The target is an N-acetyltransferase domain-containing protein from the Terrabacteria group: MVTLRPMTEAEYQAFLEPSIREYAEDHVKDGEWSEEEALEKSRKEFYDLLPQGLETPNHYLFTIVNEEQQNVGMIWFMLHKRQGKLAAFIYDVKVDEPFRRRGYASQAFRELEHKVREFGGSKIALHVFGHNHGAIQLYTKLGYGVTNLHMAKDI

The starting binder is a nanobody of 122 residues, numbered straight along its chain rather than by an antibody scheme: QVQLQESGGGSVQPGGSLTLSCAASGYTFIPPRTGWFRQAPGKENEGVAAIVINSGRTTYADSVKGRFTISRDNAKDTVYLRMNSLKPEDTAIYYCASYVIYIGRRSSSTYWGQGTQVTVSS

The nanobody's CDR3 loop lies between the target's helices, which supply E22, Y23, D26, H27, E45, F46 and L49, and its strands, which supply W76, Y91 and D92. It also reaches the target loop carrying H127 and F129. CDR2 sits near target D48 and P51, while CDR1 and the neighbouring framework extend toward target F89 and R82.

All structures and binding changes here are computed predictions, not laboratory measurements. Each candidate is made from, and compared with, the best design so far, called the parent.

Binder S107, in CDR3, only grazes target Y23, H27 and F129. Is binding up, down or flat after S107L? Down, by prediction. The candidate cannot be placed on the target with confidence, so we have no new contacts to read. A branched, nonpolar leucine may fit this spot poorly, but the serine's faint contacts do not explain the loss.

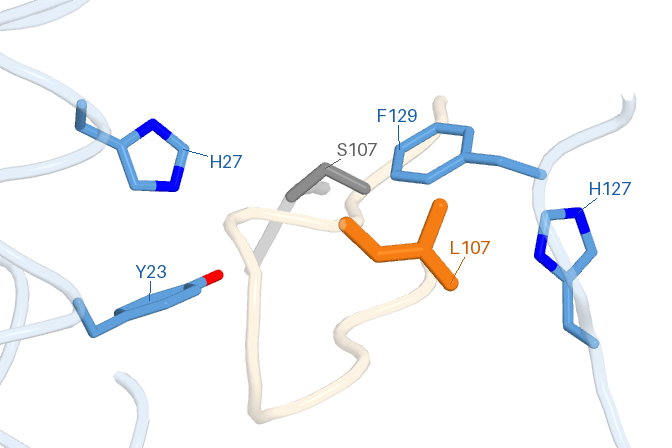
S107L beside target Y23, H27, H127 and F129, with the old side chain gray, the new one orange and target residues blue. Only one of the repeated predictions is pictured each time, with dashes for its possible hydrogen bonds; the text goes by what most predictions agree on, which may be fewer bonds.

Binder Y99, early in CDR3, rests against target E45 and hydrogen bonds to it. Give me a call on Y99P: keep, cut or indifferent? Cut; predicted binding worsens. Again the placement is uncertain. Proline has no hydrogen bond to offer the glutamate and restricts the backbone, and either could matter.

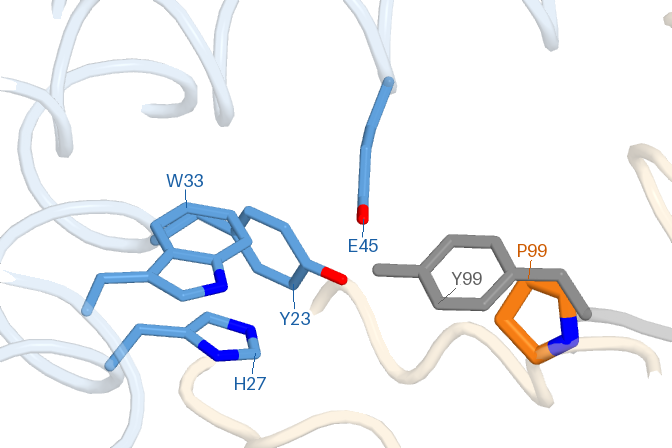
Y99P with target Y23, H27, W33 and E45.

Binder R106, in CDR3, lies along target E22, Y23 and D26, forming salt bridges with both acids. Does R106W improve binding? No, the prediction is a large regression. No reliable complex emerges. Tryptophan is bulky and uncharged, so it probably makes a poor partner for this acidic helix face.

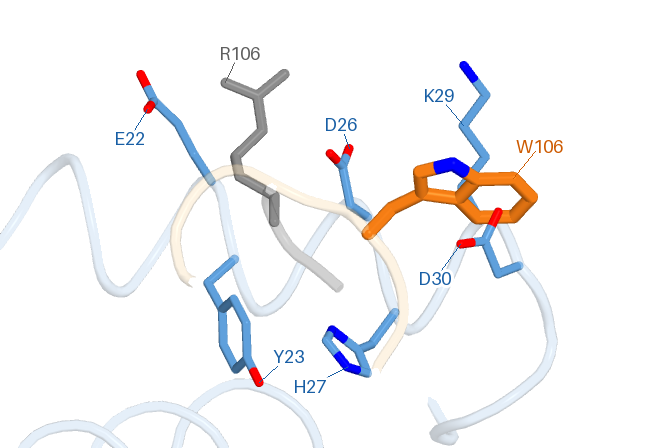
R106W, laid onto the parent's pose, with target E22, Y23, D26 and H27.

Binder Y99 bonds to target E45, and binder R105, also in CDR3, leans on target H127, V128 and F129. Should we expect Y99F with R105Y to boost binding? No, expect a steep decline. The binding position becomes uncertain. Phenylalanine lacks the hydroxyl that can bond to the glutamate, and tyrosine brings a rigid ring to the target loop, but we cannot divide the blame.

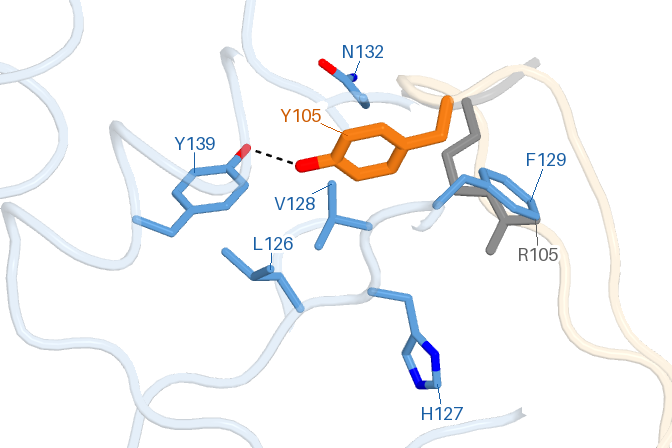
R105Y with target H127, V128, F129 and Y139.

Binder I30, in CDR1, brushes target H80, while G104, in CDR3, makes a backbone-to-backbone hydrogen bond with target Y91. Suppose someone swaps in I30V and G104D: is that an upgrade? No, a large predicted downgrade. There is no trustworthy arrangement to inspect. Placing an aspartate near target D92 could set like charges against each other, although the valine may contribute too.

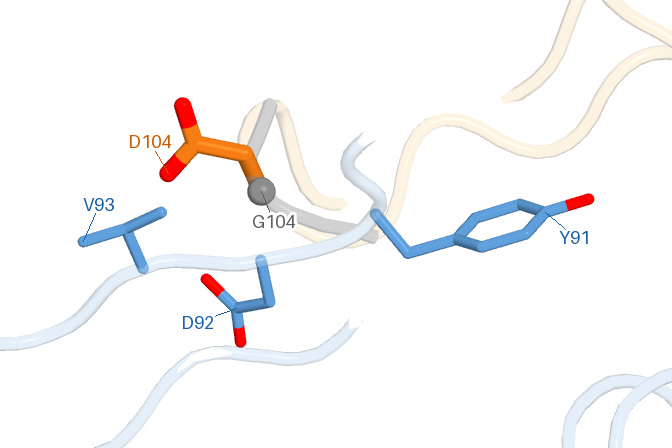
G104D with target Y91, D92 and V93.

Return to binder R105, against target H127, V128 and F129. What's the verdict on R105S? Favourable: predicted binding improves, and this candidate becomes the parent. The serine hydrogen bonds to target H127 and stays in contact with F129. The arginine had no salt bridge to lose, and a small polar side chain seems to suit this loop better.

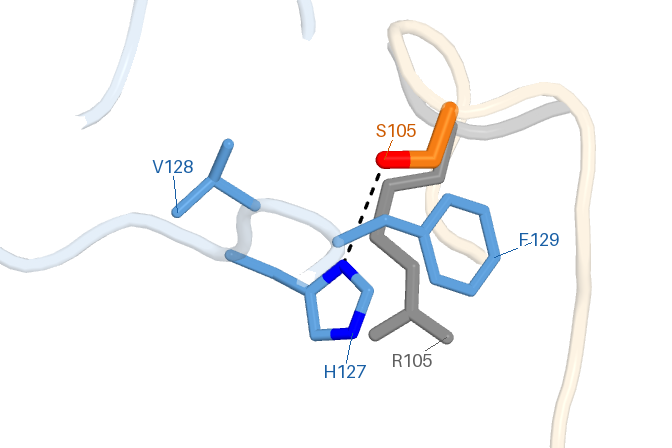
R105S with target H127, V128 and F129.

Binder Y99 still holds target E45 by a hydrogen bond. Up, down or flat after Y99R? Flat, in the prediction, so the parent stays. Arginine forms a salt bridge with the same glutamate. Elsewhere, binder Y27 gains a backbone hydrogen bond to target R82, and binder R57 meets target Y47. Tyrosine and arginine can both donate a hydrogen bond to an acid, unlike proline and phenylalanine, which may be what this position needs.

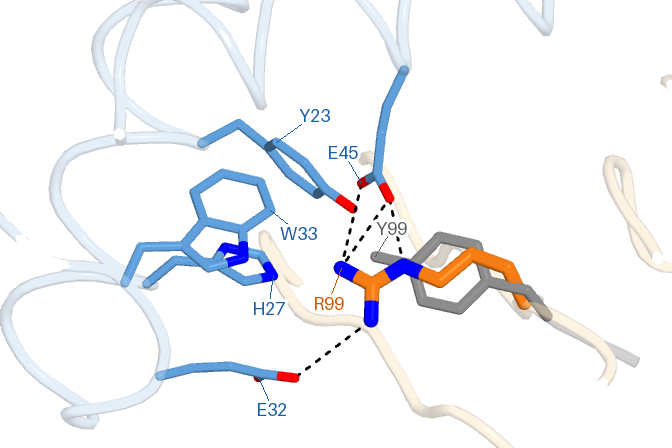
Y99R with target Y23, H27, W33 and E45.

Binder G26, in CDR1, skims target R82. Binder I103, in CDR3, nestles among target Y23, F46, L49, W76, Y91 and D92. Keep, cut or indifferent on G26L with I103A? Cut; modelled binding weakens. The leucine still only skims R82, while the alanine retains just F46 and W76. Binder N54 also trades its hydrogen bond to target H59 for one to the backbone of D48. Underfilling a largely hydrophobic pocket is the likeliest cause, though the pairing prevents a firm assignment.

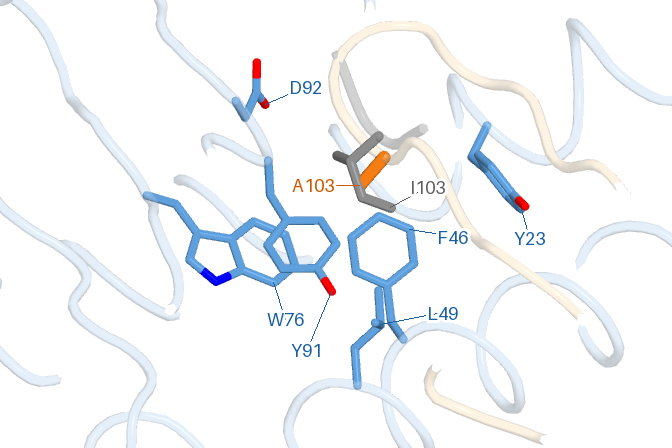
I103A with target Y23, F46, L49, W76, Y91 and D92.

Binder R106 remains paired with target E22 and D26. Does R106H represent an improvement? No, a predicted regression. Histidine still touches target E22, Y23 and D26 and hydrogen bonds to D26, but the salt bridges vanish, as does the bond from binder S108 to target H27. Touching the same residues appears to be no substitute for a positive charge.

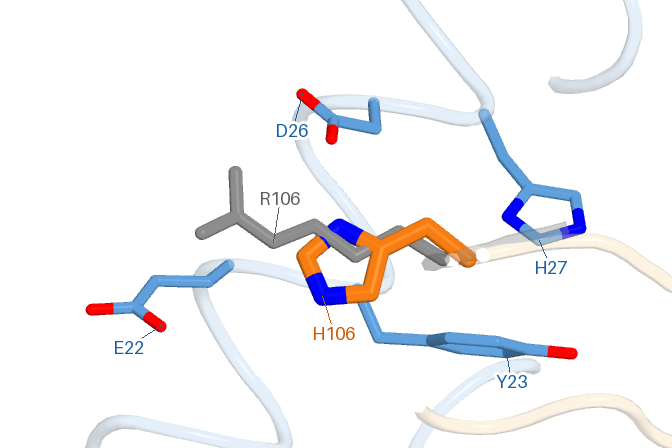
R106H with target E22, Y23, D26 and H27.

Binder T28, in CDR1, has only glancing contact with target F89, A125 and T147 in this parent. Should we expect a boost from T28V? No, expect essentially no change; the mutation is not kept. Valine settles against target A125, and binder G26 gains a backbone hydrogen bond to target R82. The two side chains are similar in shape, and the threonine's hydroxyl seems dispensable.

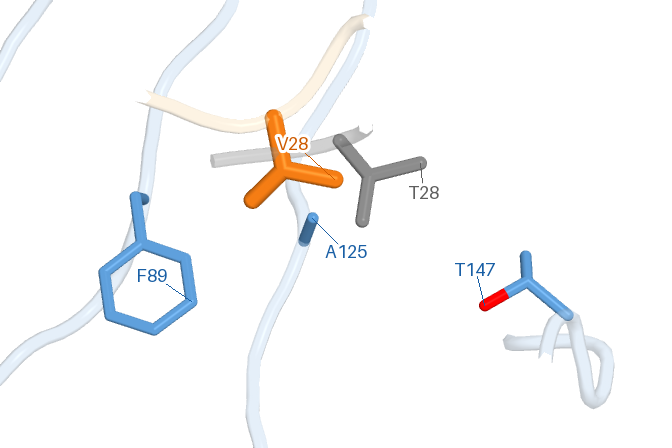
T28V with target F89, A125 and T147.

Binder G26 is at the fringe of target R82, and binder G104 bonds to the backbone of target Y91. Would swapping in G26H and G104I be an upgrade? Yes, a predicted upgrade, and both mutations pass into the new parent. Isoleucine preserves the backbone bond and adds contact with target D92 and V93, while the histidine hardly reaches R82. Binder D77 comes to rest against target R82, and binder R33 loses its salt bridge to target D48. Filling space beside the strand without adding a negative charge is a plausible explanation, but neither mutation is tested alone.

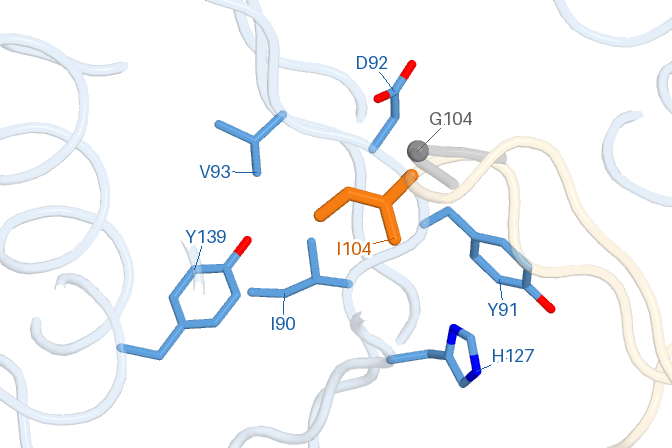
G104I with target I90, Y91, D92 and V93.

Binder N54, in CDR2, touches target P51 and hydrogen bonds to H59 and the backbone of L49. Binder I103 occupies the pocket around target F46 and W76. What's the verdict on N54Q with I103G? Unfavourable, with much weaker predicted binding. Glutamine touches target P51 and T56 and bonds to the backbone of P57 instead; glycine is left with a trace of contact at target Y91. Binder R33 regains its bridge to target D48, but binder Q1, Y27 and Y102 each lose an interaction. The emptied pocket fits the earlier alanine result, although the rearranged CDR2 bonds may also cost something.

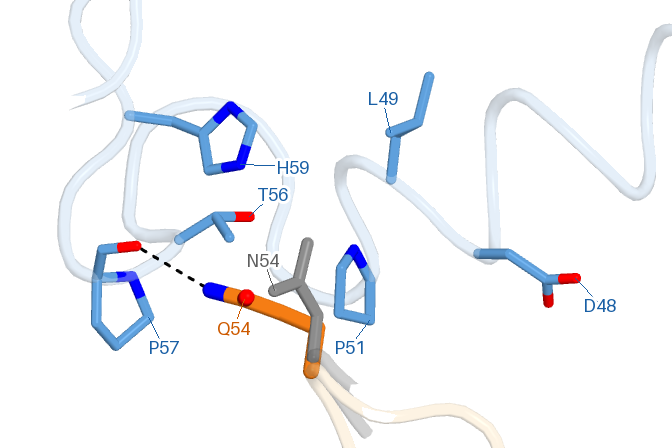
N54Q with target L49, P51, T56, P57 and H59.

Binder P32, in CDR1, sits against target L49. Up, down or flat after P32L? Up, by prediction, and this becomes the parent. Leucine spans target E45, D48 and L49. Other contacts shift too: binder H26 gains a backbone hydrogen bond to target R82, and binder Y27 meets target A87 and K123, while binder Q1 leaves target N148 and binder A24 loses its bond to R82. The longer side chain probably covers the helix better, and removing proline may let the loop resettle.

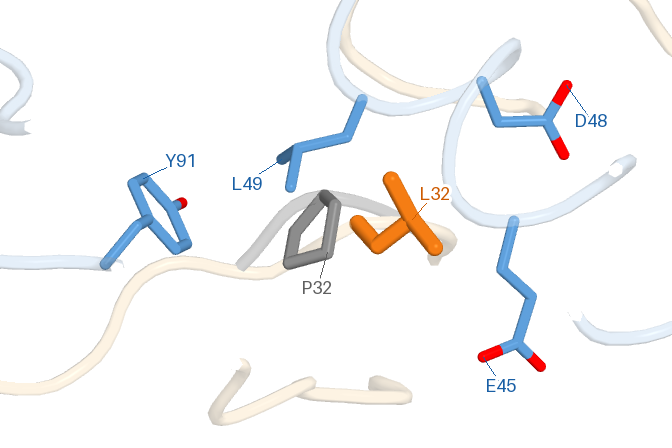
P32L with target E45, D48, L49 and Y91.

Binder I101, in CDR3, touches target Y23 and L49, and binder R106 bridges to target E22 and D26. Your call on I101F with R106V? Cut; predicted binding falls sharply. Phenylalanine adds target E45, F46 and Y91 to its neighbours, but binder I103 loses Y23 and L49, and binder T28 loses target T147. Valine touches target Y23, D26 and F129 without any salt bridge. The lost charge fits the other results at 106, and the ring may also crowd I103. A residue can gain contacts while the design deteriorates.

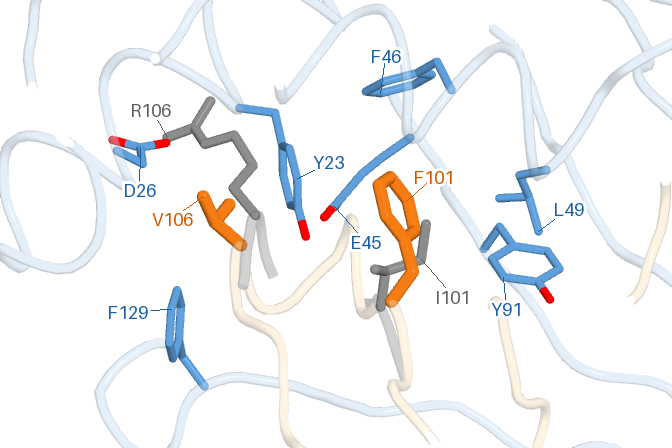
I101F and R106V with target Y23, D26, E45, F46, L49, Y91 and F129.

Binder R33, in CDR1, now forms a salt bridge with target E45. Does R33K improve binding? No; it is predicted to be neither better nor worse, so arginine stays. Lysine makes no consistent contact with the target. This bridge apparently contributes little, perhaps because binder Y99 also engages the glutamate.

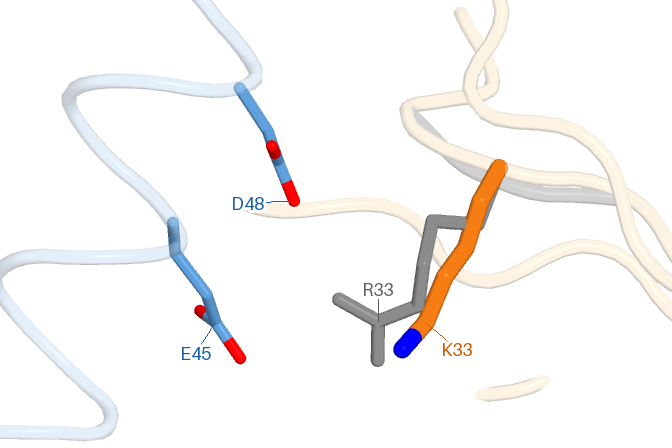
R33K with target E45 and D48.

Binder Y27, in CDR1, makes a backbone hydrogen bond to target H80 and lies against R82, A87, K123 and A125. Binder S107 now touches target F129. Should we expect Y27Q with S107Y to boost binding? No, expect about the same, and the parent stands. Glutamine keeps only target R82, bonding to its backbone, while the new tyrosine meets target H127 and F129. Binder D77 gains a hydrogen bond to target H80, and binder T28 loses target T147. Gains and losses may cancel, or both mutations may matter little. Either way, bulk at 107 is tolerated here, so size alone is unlikely to explain the earlier leucine result.

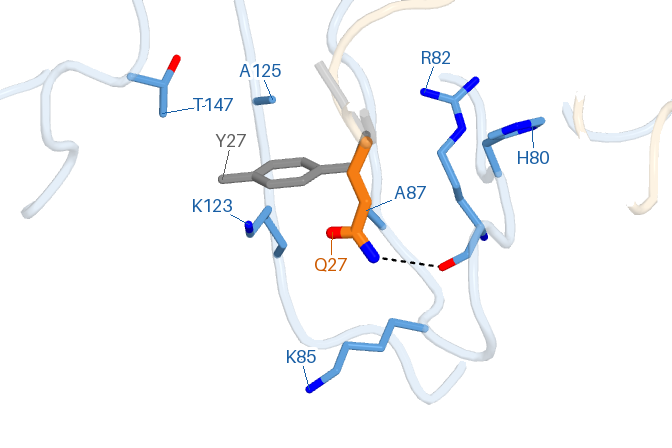
Y27Q with target H80, R82, A87, K123 and A125.

Binder I103 contacts target Y23, F46, L49, W76, Y91 and D92. Would I103V be an upgrade? No, more of a wash in the prediction, and isoleucine is retained. Valine gives up Y23 and L49 but keeps the rest. A branched hydrophobic side chain seems to fill enough of the pocket, whereas alanine and glycine may not.

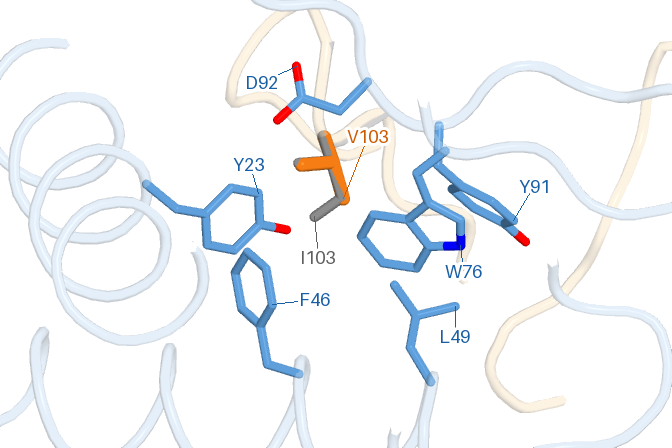
I103V with target Y23, F46, L49, W76, Y91 and D92.

The best design overall carries G26H, P32L, G104I and R105S, and is predicted to bind far better than the start, with a confidently modelled interface: QVQLQESGGGSVQPGGSLTLSCAASHYTFIPLRTGWFRQAPGKENEGVAAIVINSGRTTYADSVKGRFTISRDNAKDTVYLRMNSLKPEDTAIYYCASYVIYIISRSSSTYWGQGTQVTVSS

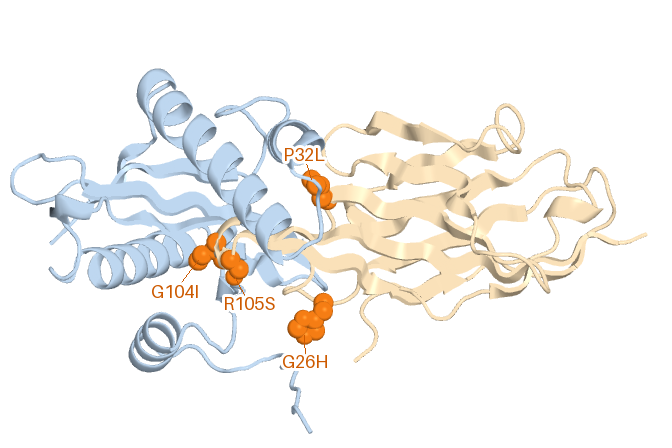
The whole final complex, with the target pale blue, the binder pale orange and side chains that differ from the start as orange spheres.

So what does this target want? The predictions favour an interface built around CDR3: arginine at binder 106 for target E22 and D26, isoleucine or valine at 103 for the aromatic pocket, and tyrosine or arginine at 99 for target E45. They favour serine at binder 105 beside target H127, and leucine at 32 along the helix bearing target L49. Isoleucine at binder 104, with its backbone bond to target Y91 intact, also looks useful, though its gain is shared with H26. Binder positions 28 and 33 accept conservative changes.

The predictions argue against removing the charge at binder 106, and against proline at 99 or leucine at 107. With less certainty, because these changes come in pairs, they also discourage shrinking 103 to alanine or glycine, crowding it with a ring at 101, and placing an acid at 104 beside target D92.